# Shaping a minibinder for a plant RPA subunit

The target is Replication protein A 14 kDa subunit A from Arabidopsis thaliana: MDTSSPSAFVNGALLRRFIGQKVRTVIQVTGSEIGSVVGKSTDDLQIVVRGSSPPSPLTTYLEVIGIAESDNAIRAETWTNFGNTFDTQNYNELCKLANGEFKHLFI

The starting design is an 80-residue minibinder: SELRERFRDTYQQIRSAFESLIEHLKKNPEYVYEARRIYRALSFYMRQLGFDEEDPELRELEERAEALIEEAERELAAAQ

Predicted starting complex, target first:
Amino acid sequence: MDTSSPSAFVNGALLRRFIGQKVRTVIQVTGSEIGSVVGKSTDDLQIVVRGSSPPSPLTTYLEVIGIAESDNAIRAETWTNFGNTFDTQNYNELCKLANGEFKHLFI
Amino acid sequence: SELRERFRDTYQQIRSAFESLIEHLKKNPEYVYEARRIYRALSFYMRQLGFDEEDPELRELEERAEALIEEAERELAAAQ
């Protein structure tokens, strides 16, 4: 039960394949307000992340684990500050590998 | 480690992926090019969180995976 929900590594383009499922993504924060954080995915699509208690203060890059609600929205379960630099190309490569021929290695 | 507890879900997924990569490469050394790509992507992500310095078990898995990749690369080069 407690080990039965691994989060999928996704970027903006992949999010729509995981609606209703647990996902992991990284966004570049562009705005925040009570109840949501708005950001840009590593492949430059807008993502809205809903939920309470994001880290304060936010760093530029934020990892979010949560449930995909739509092709551009996530309900957050866990927030992690990743600092102010992040290699978005490497993250997109990770997403490609984790969701392609070798996805079974990422359980 | 303190990082392991703080980022438990992420730690477990990275660890499981390294373990799966090692097992896959042992059975399928001809896929070494793809294995190196996966290895680099996992290593990048673990370093983002500092696990390379703070978690010796995960670093040992990373090192085992790289050693297997290097061995497979040598074997494939010798057969080509």

The site combines a strand surface carrying target Arg24, Glu63 and Phe82, a helical stretch including Tyr91, Leu94 and Leu97, and a largely hydrophobic tail from Phe102 to Ile107. The binder faces it with helices 2 and 3.

All structures and binding outcomes here are computed, not measured. Each round alters the parent sequence, the best design so far, and swaps carry forward only where stated.

## The helical face and the tail

What happens when binder Arg37 to Leu is paired with Phe44 to Trp? On helix 3, Arg37 forms a salt bridge with target Glu93, while Phe44 rests against target Phe86, Asp87, Asn90 and Tyr91. The pair is predicted to diminish binding sharply. Leu37 loses the bridge, Trp44 keeps the same neighbors, and binder Gln48 lets go of target Phe82. Lost charge and added bulk could both contribute.

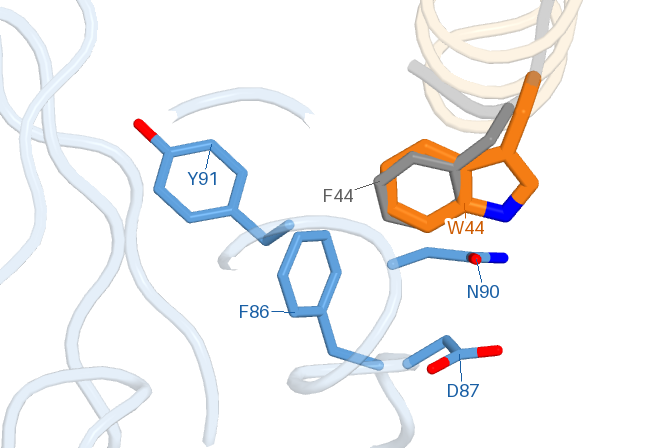
Phe44 to Trp beside target Phe86 and Tyr91, with the old side chain gray, the new one orange and target residues blue. These views use one predicted model apiece and draw its polar contacts as dashes; only those that persist from model to model count as bonds in the text.

How about Ala17 to Ser with Glu70 to Ala? Ala17, on helix 2, grazes target Leu105 and Phe106, and Glu70, on helix 4, has no lasting target contact. Predicted binding holds level. Ser17 hydrogen-bonds to the backbone of target Leu105, perhaps offset by a bond lost between binder Gln13 and target Ser7.

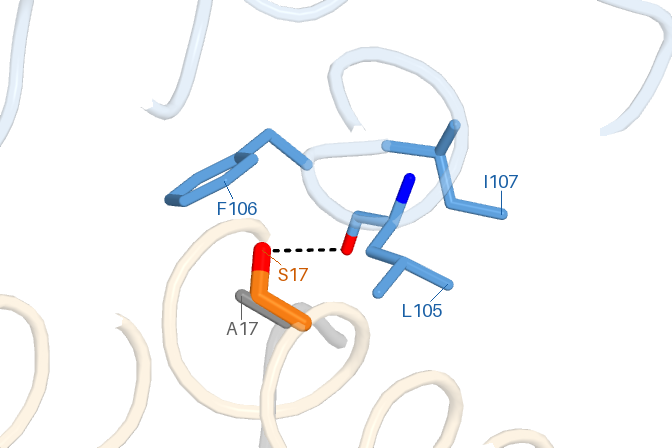
Ala17 to Ser near target Leu105, Phe106 and Ile107.

What does Ala41 to Leu do, where helix 3 meets target Leu94? It is predicted to diminish binding, though with some doubt. Leucine also reaches target Asn90 and Glu93, but binder Arg37 and Tyr31 lose packing contacts, suggesting that the bulk unsettles the fit.

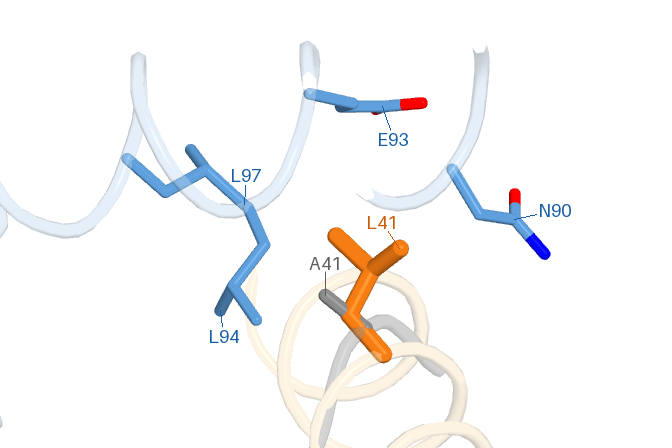
Ala41 to Leu near target Asn90, Glu93 and Leu94.

And Tyr45 to Ile, one turn along? The tyrosine lies among target Phe9, Arg24, Phe82, Tyr91 and Leu94 and hydrogen-bonds to Glu63. This swap is predicted to diminish binding greatly. Of those partners, isoleucine keeps only Tyr91 and Leu94, probably because it lacks the ring's reach and its hydroxyl.

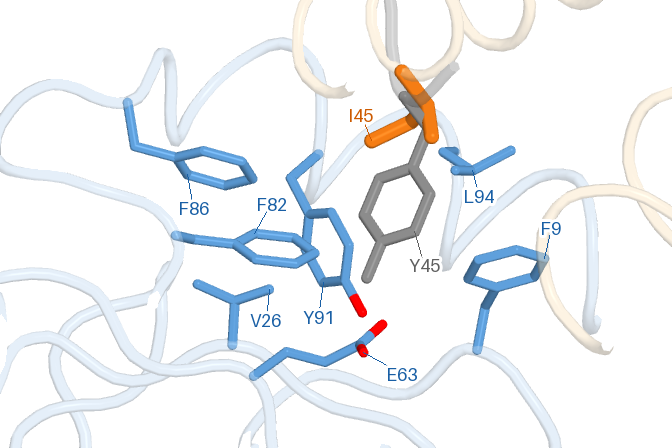
Tyr45 to Ile among target Phe9, Glu63, Phe82, Tyr91 and Leu94.

What comes of Leu42 to Asp, at a helix 3 position that only brushes target Leu94 and Phe106? It is predicted to diminish binding severely. No reliable bound arrangement emerges, so there are no new contacts to inspect. A charge may be costly in these oily surroundings, or may disturb the binder's fold.

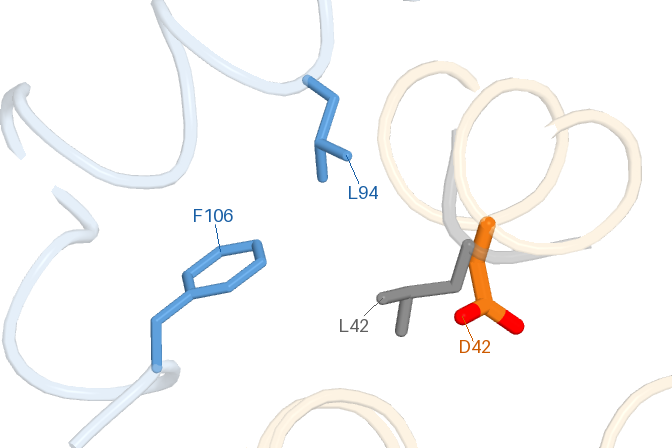
Leu42 to Asp near target Leu94 and Phe106.

## Helix 2, from the strands to the tail

How does Thr10 to Asp fare? The threonine touches target Arg24 and hydrogen-bonds to it. The swap is predicted to boost binding and enters the parent sequence. Asp10 forms a salt bridge with Arg24, which in this sequence may outweigh the nearby negative charge of target Glu63 and the hydrogen bonds lost by binder Gln13.

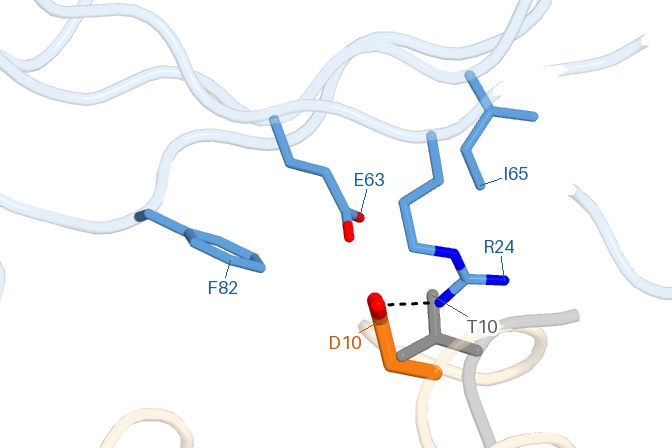
Thr10 to Asp near target Arg24 and Glu63.

What does Ala17 to Ser do alone, now that the alanine leans on target Phe106? Predicted binding is essentially unchanged. Serine again bonds to the backbone of target Leu105, but packing lost elsewhere may cancel any benefit.

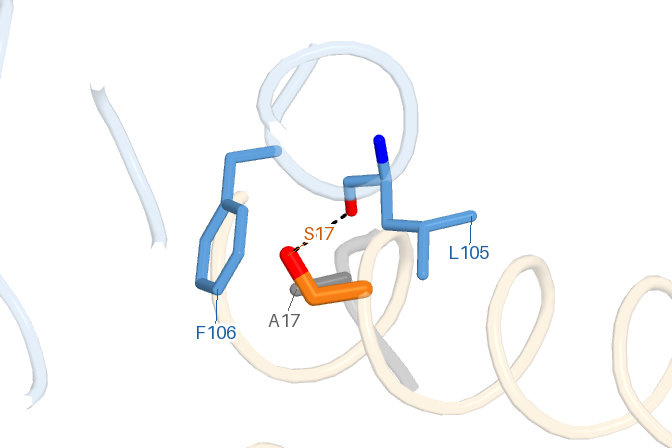
Ala17 to Ser beside target Leu105 and Phe106.

What if Gln13 to Ile accompanies Ala17 to Ser? Gln13 touches target Phe9 and bonds to the backbone of Phe106, the residue Ala17 rests on. Together they are predicted to boost binding, and both are kept. Ile13 retains the Phe9 contact, while Ser17 both touches Phe106 and bonds to the target's Leu105 backbone. Since serine alone is neutral, the hydrophobic isoleucine seems to help here, possibly only in combination.

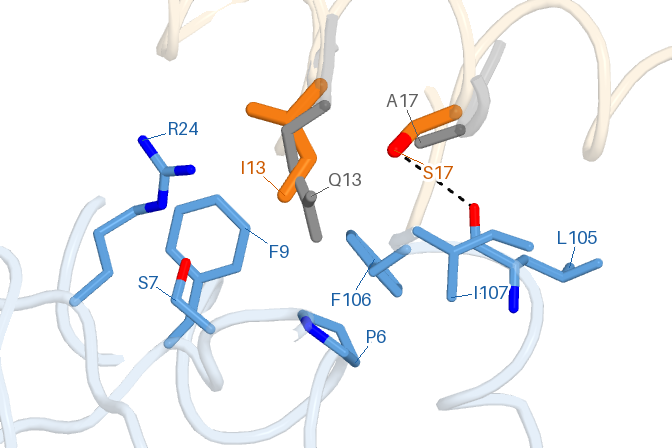
Gln13 to Ile and Ala17 to Ser near target Phe9, Leu105 and Phe106.

## Charge pairs and the hydrophobic tail

What follows from Arg37 to Met? The arginine pairs with target Glu93 and lies against Leu97. Modelled binding barely moves. Methionine keeps the Leu97 contact without the salt bridge, so that charge pair appears dispensable.

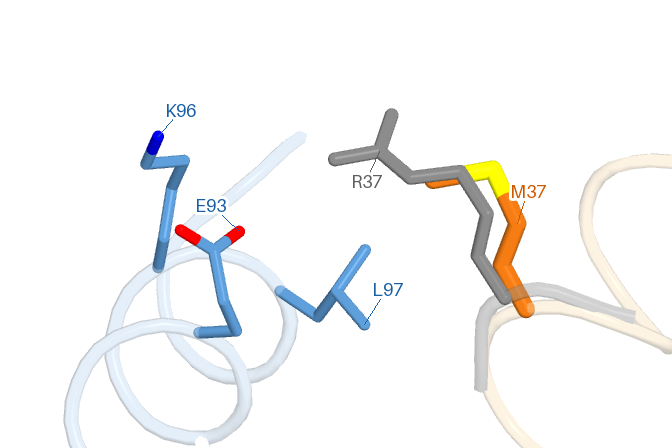
Arg37 to Met near target Glu93, Lys96 and Leu97.

How about His24 to Phe, where binder helix 2 touches target Leu105? This is predicted to boost binding, and the parent sequence takes it on. The new ring contacts target Phe102 as well as Leu105, and a nonpolar aromatic likely suits that patch better than histidine.

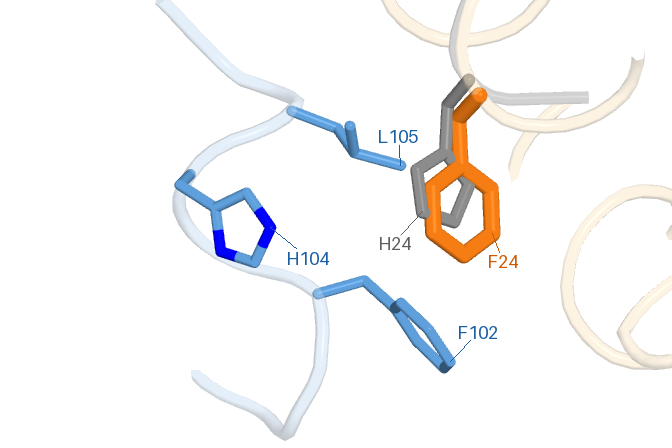
His24 to Phe near target Phe102, His104 and Leu105.

What does the reversal Asp10 to Thr do? Aspartate currently pairs with target Arg24, sits near Glu63 and touches Phe82. Going back is predicted to diminish binding. Threonine hydrogen-bonds to Arg24 and Glu63, which in this parent apparently does not replace the salt bridge and Phe82 packing.

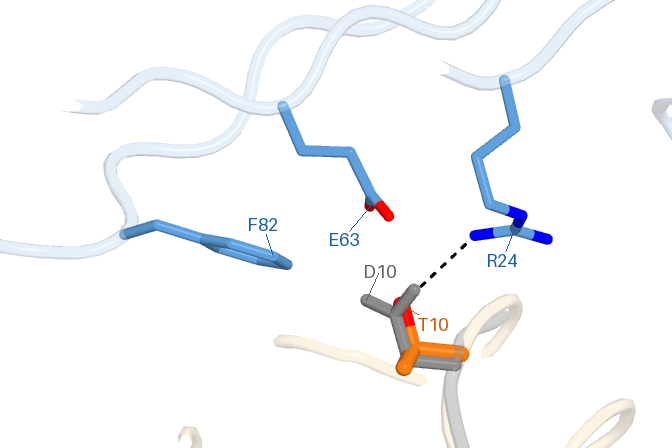
Asp10 to Thr near target Arg24, Glu63 and Phe82.

And Ser20 to Met, at another helix 2 contact with target Leu105? Predicted binding stays about the same. Methionine also reaches target Ile107, but binder Gln48 loses a bond to the backbone of target Asp87, possibly an even trade.

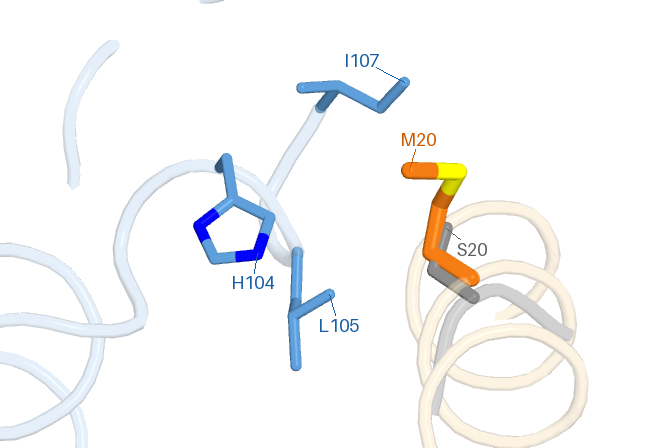
Ser20 to Met near target Leu105 and Ile107.

## Around target Phe82 and the edges of the site

What happens with Phe7 to Tyr plus Ser20 to Asn? Phe7, in a binder loop, lies on target Thr80 and Phe82, while Ser20 touches target Leu105. The pair is predicted to boost binding slightly, and both carry forward. Tyr7 keeps the same partners, and Asn20 adds a hydrogen bond to the Leu105 backbone. That bond may help, but neither swap is tested alone.

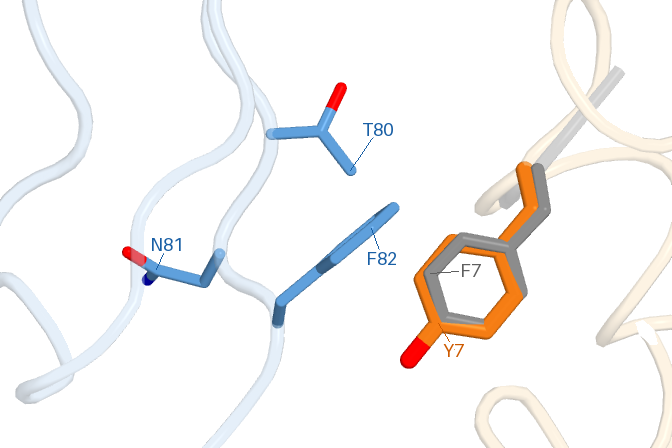
Phe7 to Tyr beside target Thr80, Asn81 and Phe82.

How does Asp10 to Met fare, given aspartate's contacts with target Arg24 and Phe82? Binding is predicted to hold steady. Methionine loses the salt bridge but stays on Phe82, and binder Tyr45 gains contact with target Arg24 and Tyr91. Packing may be able to stand in for the charge pair.

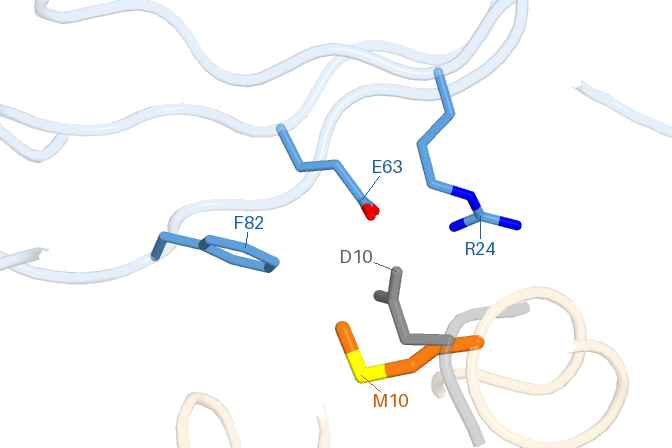
Asp10 to Met near target Arg24, Glu63 and Phe82.

What about Glu34 to Ile, where helix 3 meets target Phe102? It makes little difference to predicted binding. Isoleucine touches the same ring while binder Ile38 loses it, so there may be no net gain in packing.

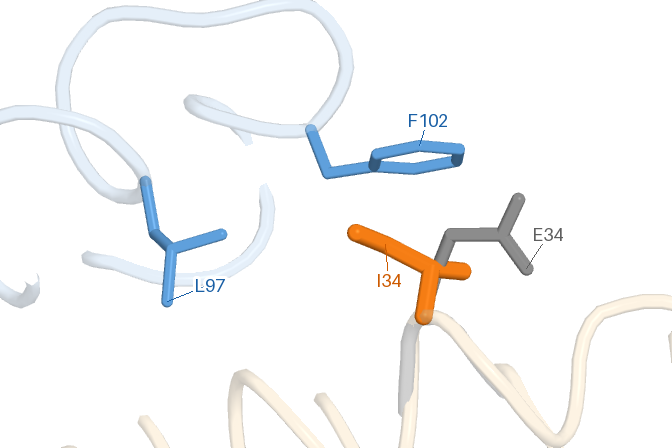
Glu34 to Ile near target Leu97 and Phe102.

What do Arg15 to Lys and Leu49 to Thr do together? Arg15, on helix 2, has no persistent target partner, and Leu49, on helix 3, touches target Phe82. Computed binding remains similar. Neither new residue holds a target contact, suggesting that Leu49's is expendable or offset by new contacts from binder Tyr45.

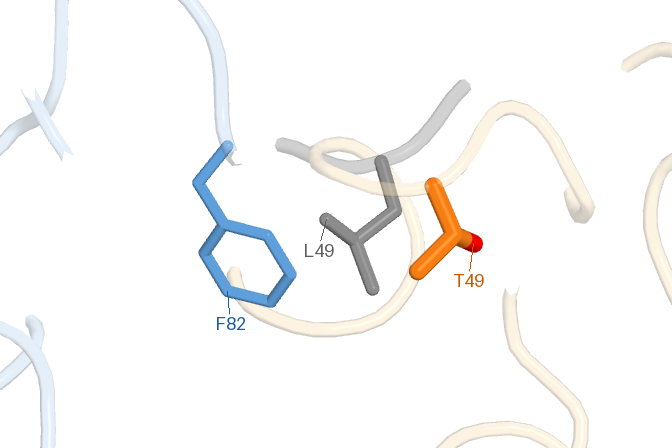
Leu49 to Thr beside target Phe82.

What if Ile13 to Gln restores the original residue? Isoleucine now sits against target Phe9 and Ile107. The binding prediction is about even. Glutamine touches target Phe9 and Arg24 and bonds to the Phe106 backbone, so polar contacts seem to serve equally well in this parent.

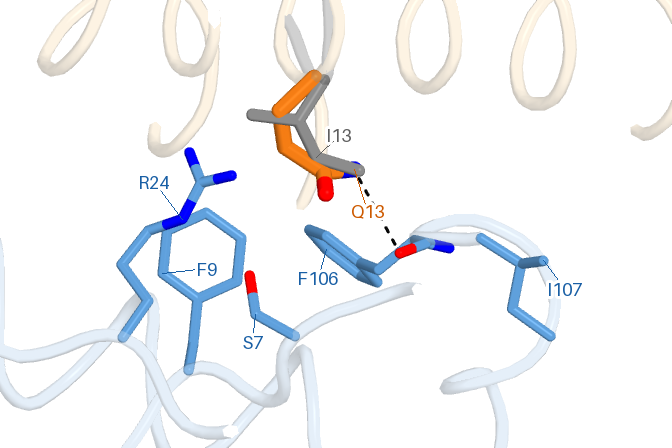
Ile13 to Gln near target Phe9, Arg24, Phe106 and Ile107.

How about Tyr31 to Lys, in a binder loop resting on target Phe102? Predicted binding hardly shifts. Lysine only skims target Glu101 and Phe102, perhaps tolerated because other binder residues already cover that ring.

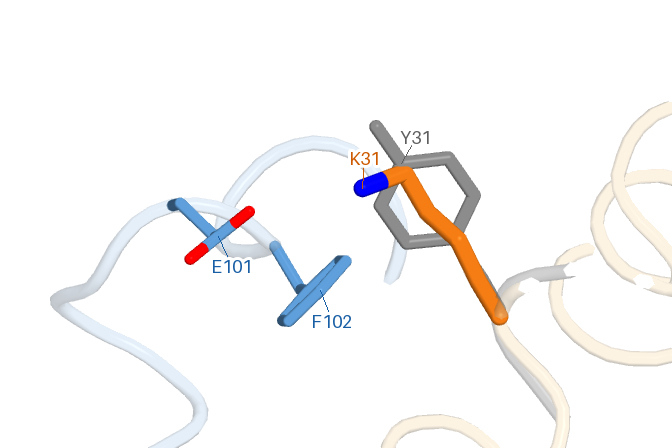
Tyr31 to Lys near target Glu101 and Phe102.

What does Asp10 to Thr do alongside Glu71 to Arg? Asp10 pairs with target Arg24 and touches Phe82, while Glu71, on helix 4, has no stable target contact. Binding is predicted to stay roughly level. Threonine bonds to target Arg24 and Glu63, and Arg71 gains no partner. Unlike in the earlier reversal, binder Tyr45 gains packing, which may compensate, though an effect of Arg71 cannot be excluded.

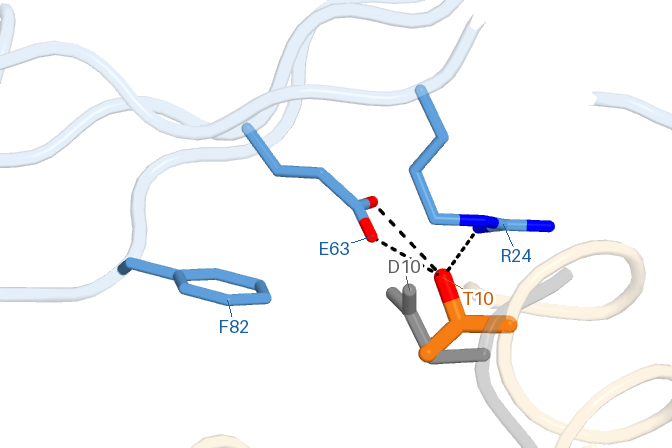
Asp10 to Thr beside target Arg24, Glu63 and Phe82.

## The whole interface

The best design overall is: SELRERYRDDYQIIRSSFENLIEFLKKNPEYVYEARRIYRALSFYMRQLGFDEEDPELRELEERAEALIEEAERELAAAQ

It carries Phe7 to Tyr, Thr10 to Asp, Gln13 to Ile, Ala17 to Ser, Ser20 to Asn and His24 to Phe. Together these are predicted to boost binding greatly over the start, with a confidently modelled interface.

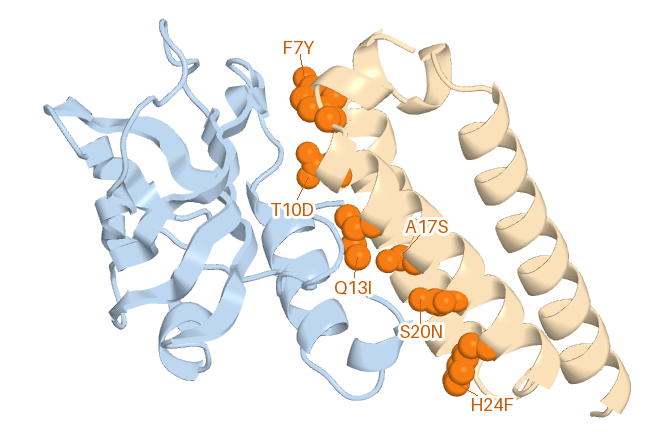
The final complex, with the target pale blue, the binder pale orange and side chains that differ from the start as orange spheres.

On binder helix 3, the predictions favor keeping the hydrophobic center. That means Tyr45 to reach the target's aromatics and Glu63, a nonpolar Leu42 and probably a small residue at 41. Avoid isoleucine at 45 and aspartate at 42. Phenylalanine is the safer choice at 44, although tryptophan is only tested together with Leu37.

Along helix 2, they favor a nonpolar ring at binder position 24 against target Phe102 and Leu105. Aspartate at 10 suits target Arg24, though methionine, or threonine with Arg71, matches it in the final background. Polar residues at 17 and 20 can bond to the tail's backbone, but their predicted gains appear only in paired swaps, and position 13 ultimately accepts isoleucine or glutamine.

Binder positions 31, 34 and 49 tolerate the swaps tried, as 37 does methionine. Overall, the predictions favor preserving the packing around Tyr45 while fitting helix 2 to the target's Arg24 and hydrophobic tail.